A surface that mixes charged side chains, exposed backbone and nonpolar patches poses a chemical problem: a binder must shed water to cover it, yet leave no buried polar group without a partner. Here that surface belongs to a DUF523 domain-containing protein from the Terrabacteria group, and the sequence may be just one of its domains. All structures and binding outcomes below are computed, and none has been measured.

Target: MVVVSACLVGENCKYSGGNNRNEAVLSYLEGKEYITICPECTGGLSTPREPAEIIGGEGKDVIDGNCKVISRVGVDVTKEYMKGARISLEEAKKYDAELAILKEGSPSCGVNKIHNGEFKGIKKVGKGVTAALFEMNGIRAISEKDLEQKRQK

Starting design: DPIEEFRRRAFQNAPRFFLLAGQVLEALGFSPSETWEIVYREKRKAYDPIHNFTKRLERLKAAQ

Computed backbone of the complex, before any changes:
Amino acid sequence: MVVVSACLVGENCKYSGGNNRNEAVLSYLEGKEYITICPECTGGLSTPREPAEIIGGEGKDVIDGNCKVISRVGVDVTKEYMKGARISLEEAKKYDAELAILKEGSPSCGVNKIHNGEFKGIKKVGKGVTAALFEMNGIRAISEKDLEQKRQK
Amino acid sequence: DPIEEFRRRAFQNAPRFFLLAGQVLEALGFSPSETWEIVYREKRKAYDPIHNFTKRLERLKAAQ
């Protein structure tokens, strides 16, 4: 079973109301069982919504209660991110997920990189809240960028 | 194994069905927020019947 960020298969659940439909992800999913998740939407955030970033840490630090997820307009959305991550983990466990394909750079789903909290488009090494929670629970996560790199070889 | 094949096909078809349903709503002029409320939040309810029936098939197979 594969768990996939819903925007990567073409659902309009991105903060802007668009998607991140990705051909490498869709090609990988051919002949595979999968489910789709959107932790931000499941956590109660609207579409469209203000973009958010993790402030002063990464997904692990949000889970530990040591930093917050803040929207561009200053709204604390940490509870929504935590709720969506917990629900997504419960679904991943329920259906015996062994792999997650998550949207790179997202404050929830980022696997290798996240935005640095300055709202300037600058990324740093780190995991989003959902990606970190999955890792802590033994669910391997990769991003669409990881799949794109494998296909270029 | 026919049970693994059923699960694989069902869990491939269900997400595709709901994506297509969402695309139809958008073509009819529904917003992304409306499409979420009508279709995308409900798609996970389709996963439970697939999972539960797979478990039932495994139990039936084991009872032979």
């Amino acid at each position: 079973m594969v768990v996939v960020s819903a925007c990567l298969v073409g659902e309009n659940c991105k903060y802007s109301g668009g998607n991140n439909r990705n051909e490498a992800v869709l090609s990988y999913l051919e002949g595979k069982e999968y489910i789709t998740i959107c932790p931000e939407c499941t956590g109660g955030l609207s579409t469209p919504r203000e973009p958010a970033e993790i402030i002063g840490g990464e997904g692990k630090d949000v889970i530990d209660g040591n930093c917050k997820v803040i929207s561009r307009v200053g709204v604390d959305v940490t509870k929504e991110y935590m709720k969506g991550a917990r629900i997504s983990l419960e679904e991943a466990k329920k259906y015996d997920a062994e792999l997650a394909i998550l949207k790179e750079g997202s404050p929830s789903c980022g696997v290798n990189k996240i935005h640095n909290g300055e709202f300037k488009g600058i990324k740093k090494v780190g995991k989003g809240v959902t990606a970190a929670l999955f890792e802590m629970n033994g669910i391997r996560a990769i991003s669409e960028k990881d799949l794109e790199q494998k296909r270029q070889k | 194994d026919p049970i693994e094949e059923f699960r694989r096909r069902a869990f491939q078809n269900a997400p595709r069905f709901f994506l297509l349903a969402g695309q139809v709503l958008e073509a009819l002029g529904f917003s992304p927020s409306e499409t979420w409320e009508i279709v995308y939040r409900e798609k996970r309810k389709a996963y439970d019947p697939i999972h539960n029936f797979t478990k039932r098939l495994e139990r039936l197979k084991a009872a032979q």

The design is a 64-residue minibinder that touches the target with two helices. Residues belong to the binder unless marked as the target's. Each round edits the running best, initially this starting design, and is compared with it.

Round 1 makes P32H/H51R, and the design ranks lower. On the second helix, H32 keeps proline's contacts with target G17 and T47, reaches target N12 and hydrogen-bonds to the G17 backbone. R51 still lies against target Y95 and adds a bond to the target's K94 backbone. Meanwhile R7 loses its bond to the target's Y95 backbone. New hydrogen bonds evidently do not guarantee a gain, and both edits are dropped.

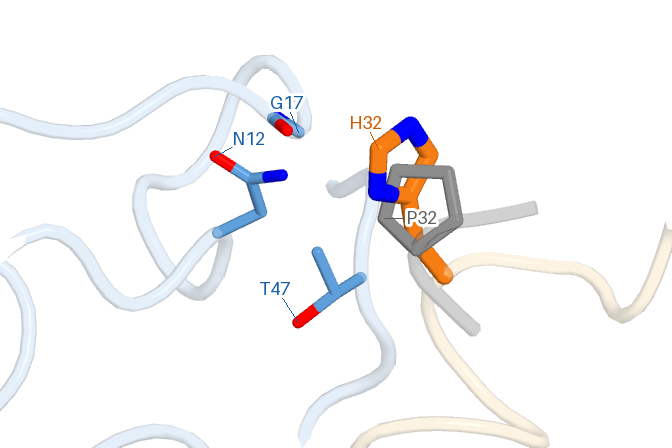
P32H beside target N12, G17 and T47, with the old side chain gray, the new one orange and target residues blue. Throughout, dashed lines are the polar contacts of just the one model drawn; the discussion ignores those that don't recur across predictions.

In round 2, P15N/W36F comes out ahead in the prediction and becomes the running best. P15, in the first helix, only rested against target Y34, whereas asparagine also hydrogen-bonds to its backbone. On the second helix, W36 touched target C41; the smaller phenylalanine contacts target C38, C41 and T42, and Y40 now reaches T42 too. F11 loses a backbone bond to target Y34, and R16 its salt bridge to target E30. Relief of a helix-straining proline or a better-fitting ring could explain the gain.

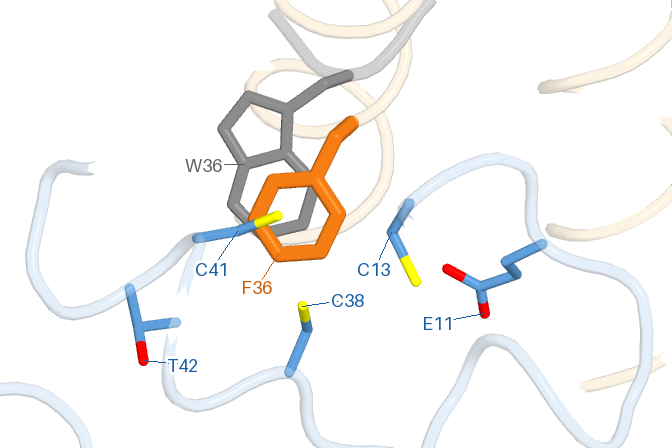
W36F with target E11, C13, C38, C41 and T42.

Round 3 tries R8M/N15D/L19S/D48P, which ranks far lower and has no reliable placement on the target. Previously R8 lay against target G31 and K32, N15 bonded to target Y34, L19 touched target E11, and D48 engaged target K94 and Y95. Aspartate lacks asparagine's side-chain hydrogen-bond donor, and proline can disrupt a helix, but no single edit can be blamed.

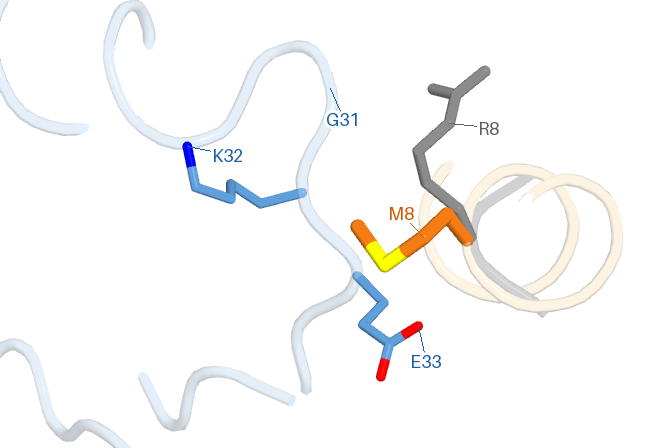
R8M, laid onto the earlier design's pose, near target G31, K32 and E33.

With F11S/E26M/D48H/H51L, round 4 falls far behind in the prediction, and the binding mode is uncertain. The edits remove the F11 ring from target M1 and I35, the E26 group that bonded to target N12, the D48 charge that paired with target K94, and the H51 ring beside target Y95. Any of these losses could matter.

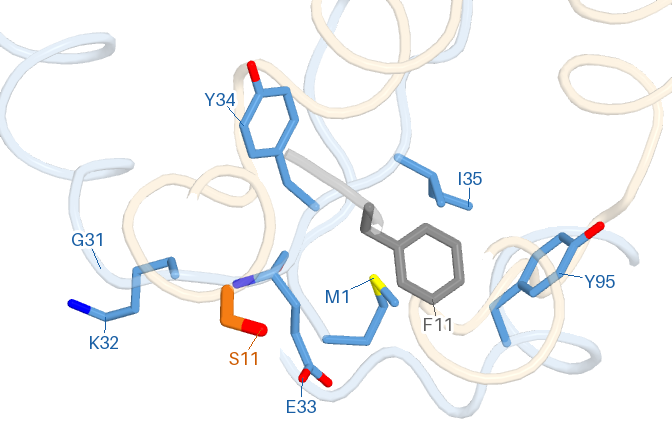
F11S, laid onto the earlier design's pose, among target M1, E33, Y34, I35 and Y95.

Round 5 brings Q12Y/H51A and ranks lower. Q12, in the first helix, hydrogen-bonded to the backbone of target L29 and K32. Tyrosine instead leans on target E30, G31 and Y34. A51 still touches target Y95 but gives up the bond histidine makes to target K94 in the running best. Fresh contacts from S33 and F36 apparently do not repay the lost backbone bonds.

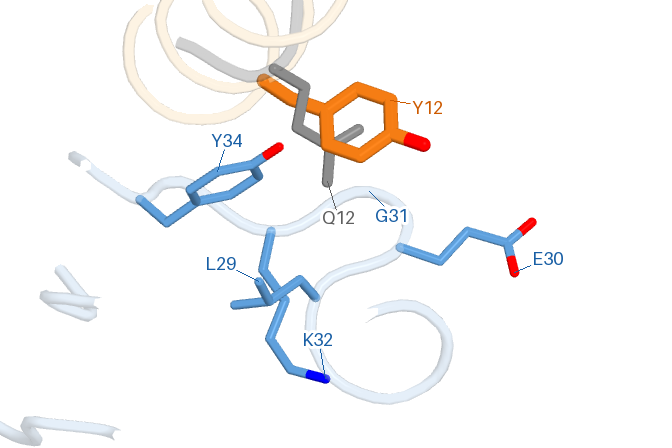
Q12Y with target L29, E30, G31, K32 and Y34.

F11Q/Q12I/Y40F/K43T, in round 6, ranks far lower, leaving no dependable model of the complex. Besides replacing F11 and Q12, it removes the hydroxyl with which Y40 bonded to target E91. It also takes away K43, which formed a salt bridge with target E11 and a hydrogen bond with target T36. The damage cannot be divided among the edits.

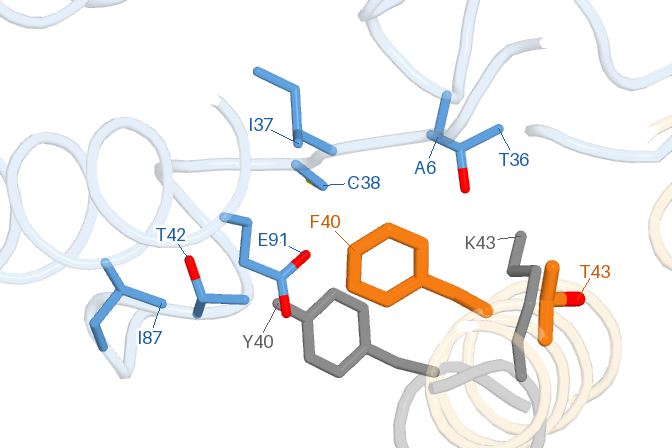
Y40F and K43T near target T36, I37, C38, T42 and E91.

Round 7 makes F11H alone, and it comes out far behind in the prediction, with no trustworthy docked arrangement. Phenylalanine sat against target M1 and I35, both nonpolar. Histidine is also a flat ring, but it is smaller, and its nitrogens need polar partners. The likely lesson is that this spot needs hydrophobic bulk, which would also fit rounds 4 and 6.

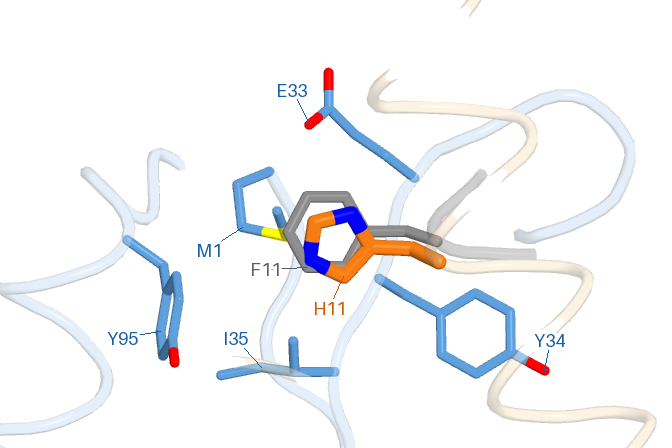
F11H among target M1, E33, Y34, I35 and Y95.

The edit in round 8 is F18Y, which ranks lower. Neither ring at this first-helix position keeps contact with the target. Elsewhere F36 slips off target T42, and R44 loses a bond to the target's T36 backbone. The effect is presumably indirect, and the edit is set aside.

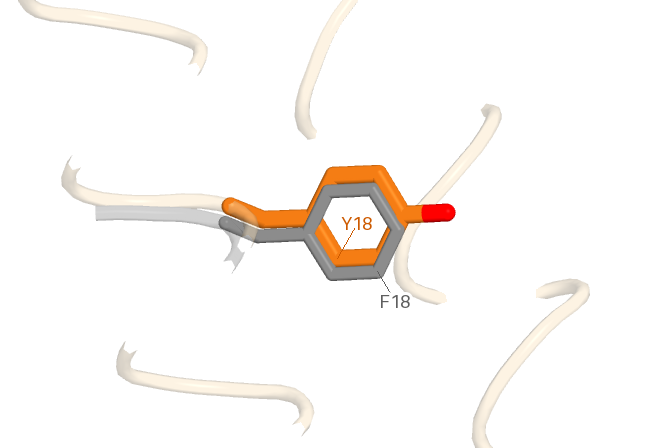
F18Y, with no target residue close enough to draw.

Round 9 combines R8D/P32D/Y47K/D48A and ranks far lower; where the binder sits becomes unclear. Y47 had covered target I35 and Y95 while bonding to the target's T36 backbone, a double role that lysine is poorly shaped to fill. A48 cannot pair with target K94, and aspartates replace the residues that touched target G31, K32 and T47. Each is a plausible cost.

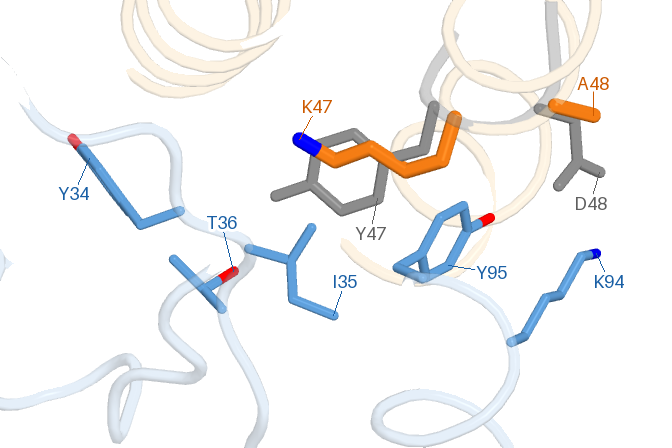
Y47K and D48A, laid onto the earlier design's pose, near target I35, T36, K94 and Y95.

In round 10, P49E ranks higher and is carried forward. Position 49 has no lasting target contact before or after, but its neighbors gain: Y47 adds a hydrogen bond to target T36, and the D48 backbone bonds to target Y95. Proline lacks the backbone NH that a helix uses, so replacing it may let this stretch settle against the target.

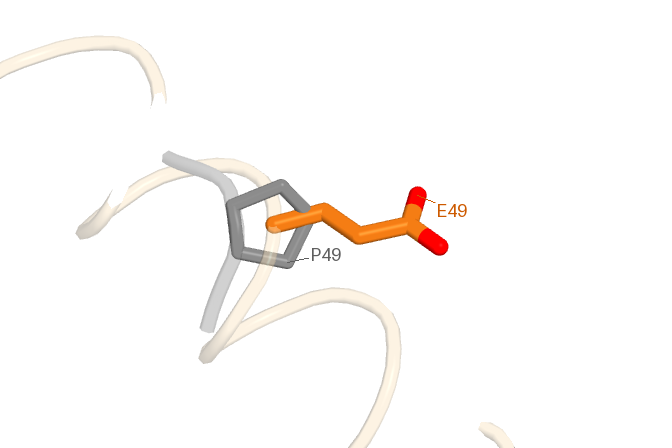
P49E, with no target residue in drawing range.

Round 11, R8I/Q12F, comes out behind in the prediction. Isoleucine preserves arginine's contacts with target G31 and K32. Phenylalanine, however, loses glutamine's bonds to the backbone of target L29 and K32, along with its contact with target Y34. Together with round 5, this points to a preference for glutamine, though neither round changes it alone.

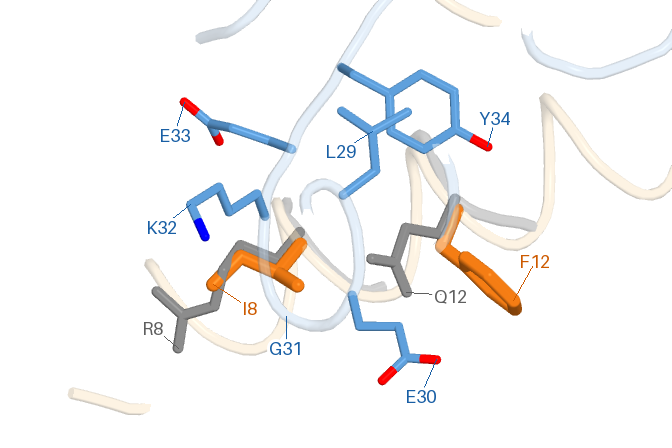
R8I and Q12F beside target L29, E30, G31, K32, E33 and Y34.

E58R leaves the ranking about level in round 12 and is not kept. This second-helix position stays clear of the target with either charge. Elsewhere, E4 comes close to the similarly charged target E33, without an evident penalty.

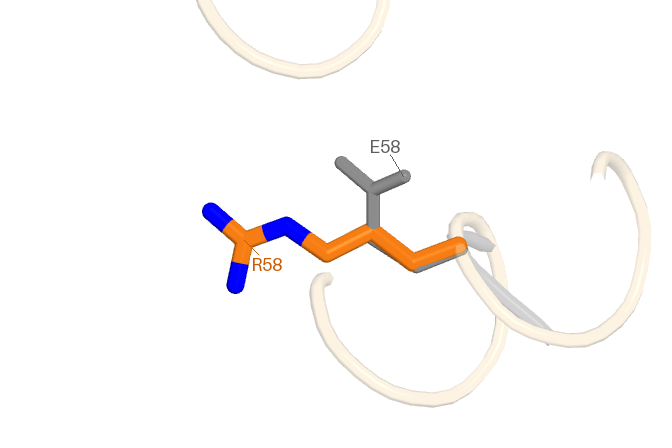
E58R, with no target residue near enough to show.

Round 13 tests V24A, and the prediction is essentially unchanged. Neither side chain at this first-helix position holds a target contact, so trimming it removes nothing from the interface. Valine stays.

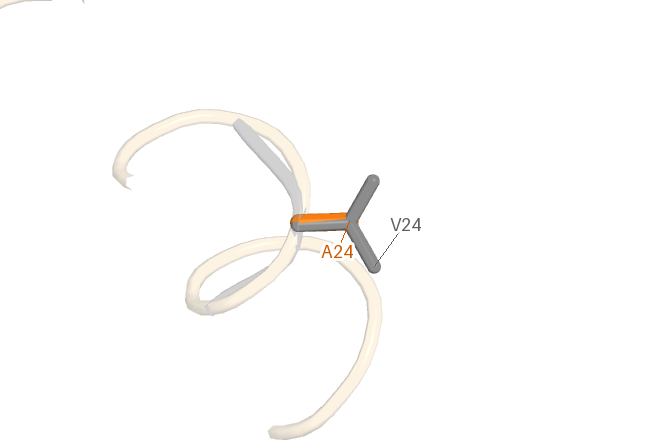
V24A, with no target residue close enough to draw.

For round 14 the edits are P32E/F36L/K43Y/R44D, and the design ranks far lower, with no convincing position on the target. P32 had touched target T47, and F36 target C38, C41 and T42. K43 and R44 had formed salt bridges with target E11 and E91, respectively, and both bonded to target T36. Removing these positive charges and putting an acid near E91 is a likely cause, though not an isolated one.

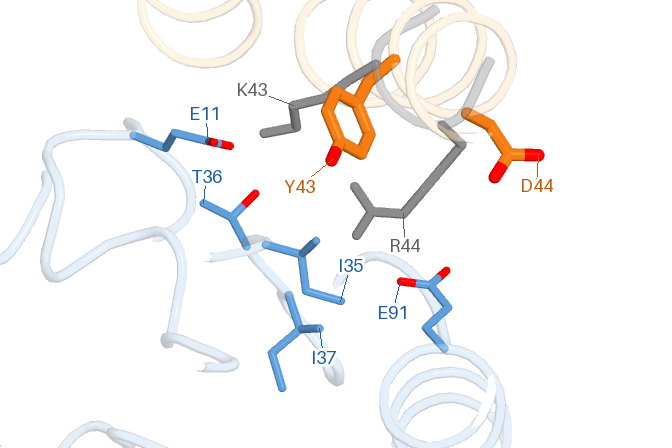
K43Y and R44D, laid onto the earlier design's pose, near target E11, T36 and E91.

Round 15 introduces E26R/P32I, which falls behind in the prediction. E26, in the first helix, hydrogen-bonded to target N12, while arginine finds no stable partner. I32 keeps the contact with target T47 and adds target G17, and R8 reaches target E33. The lost bond may outweigh this extra packing.

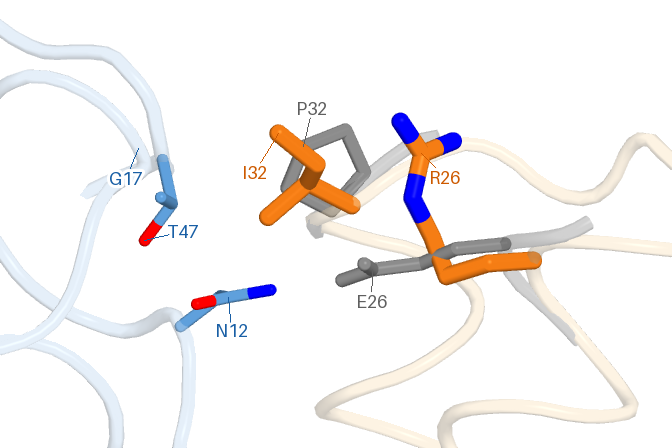
P32I and E26R with target N12, G17 and T47.

With F17Q, round 16 ranks about the same. Neither the ring nor the amide at this first-helix position engages the target consistently, which may be why so different a side chain is tolerated. The running best stands.

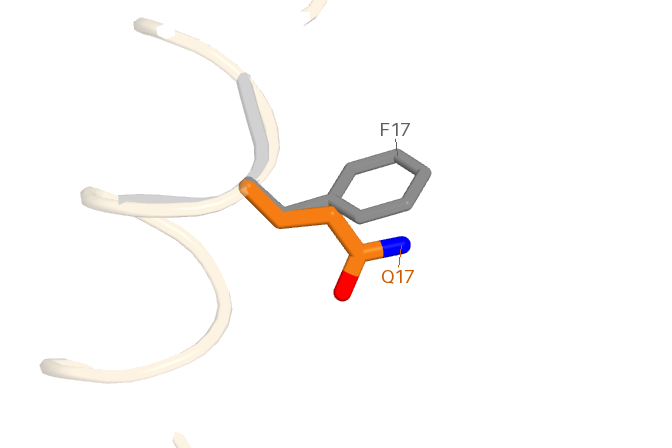
F17Q, with no target residue in drawing range.

Round 17 makes E4K/F18Y/D48E/F53E and comes out ahead in the prediction, so all of these edits enter the running best. Only position 48 is in steady contact with the target. The longer glutamate retains the salt bridge to target K94 and the backbone bond to target Y95, but loses aspartate's side-chain bond to Y95. R8 gains contact with target E33. K4 might suit that acidic neighborhood, yet the contacts do not explain the gain. F18Y ranked lower alone, so its presence here is no evidence that it helps.

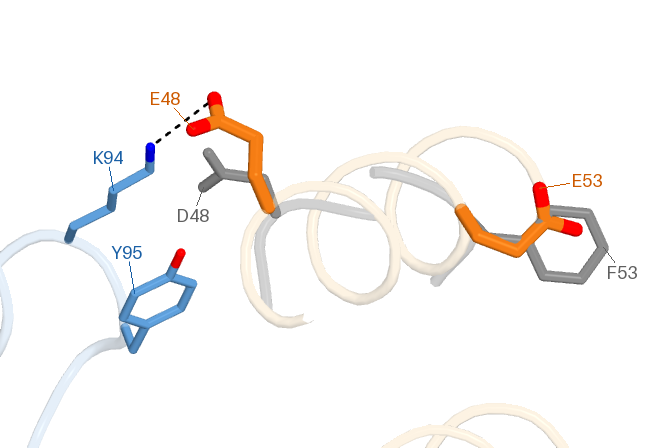
D48E and F53E, with target K94 and Y95.

In round 18, F11A/E26R ranks far lower. F11 had nestled among target M1, E33, I35 and Y95, whereas alanine only grazes target E33 and Y34. R26 brushes target N12 and G17 in place of glutamate's hydrogen bond. The E48 backbone loses its bond to target Y95, although S33 and F36 gain contacts. Given round 7, the missing ring is the stronger suspect.

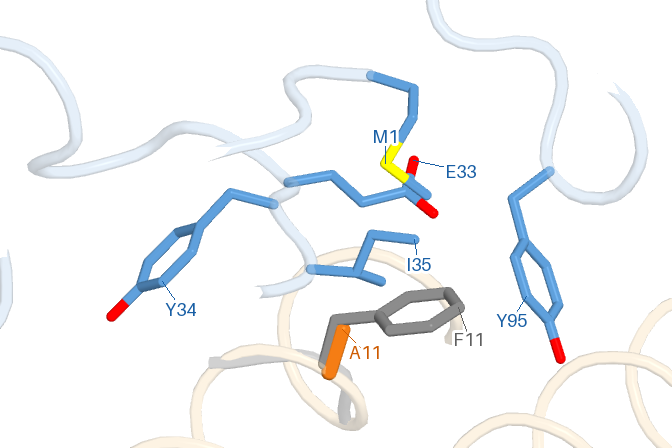
F11A among target M1, E33, Y34, I35 and Y95.

Round 19, F36H/E49A, comes out about even and is not adopted. H36 keeps contact with target C41 and trades packing on target T42 for a hydrogen bond to target E11, perhaps a fair exchange. A49, like glutamate, stays off the target, consistent with the idea that the gain in round 10 came from removing proline.

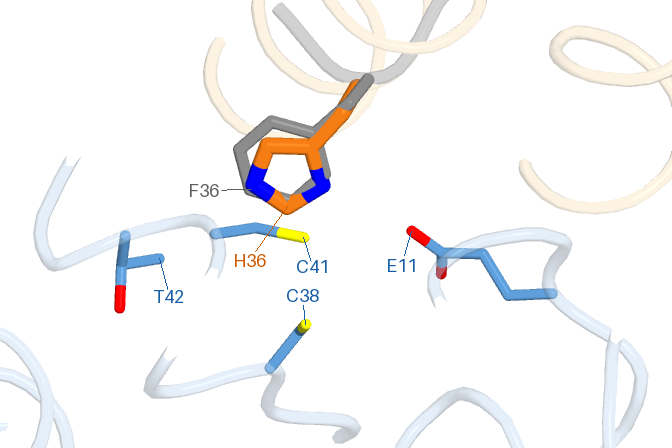
F36H with target E11, C38, C41 and T42.

The best design overall is that of round 17, carrying E4K/P15N/F18Y/W36F/D48E/P49E/F53E. It ranks far higher than the start, and its interface is predicted with confidence.

Final design: DPIKEFRRRAFQNANRFYLLAGQVLEALGFSPSETFEIVYREKRKAYEEIHNETKRLERLKAAQ

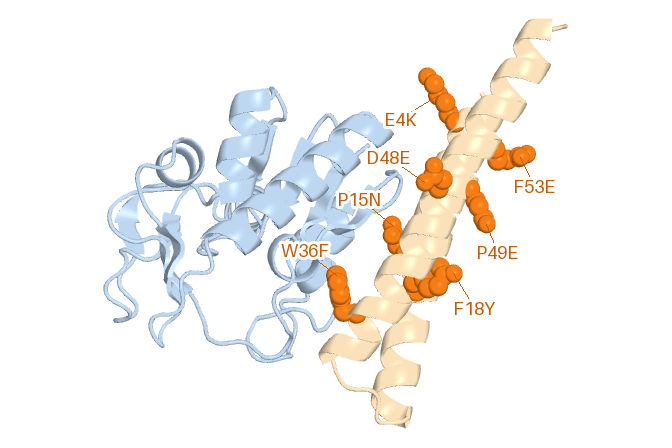
The final complex, with the target pale blue, the binder pale orange and side chains that differ from the start as orange spheres.

The predictions favor, most clearly, a large nonpolar ring at binder position 11, set against target M1, I35 and Y95. Around it they favor amides at 12 and 15 that bond to the backbone of target L29, K32 and Y34, with R7 pairing with target E33 and E26 bonding to target N12. On the second helix, the favored design has a modest ring at 36 against target C41, tyrosines at 40 and 47 that both pack and hydrogen-bond, positive charges at 43 and 44 for target E11 and E91, an acid at 48 for target K94, and H51 against target Y95. Most of these preferences rest on grouped edits or modelled contacts, so they are less certain than the one at 11.

The predictions argue against small or polar residues at 11, proline at 49, and probably against trading backbone hydrogen bonds or matched charges for extra bulk. Positions 17, 24 and 58 appear tolerant, but as position 49 shows, a residue need not touch the target to change predicted binding.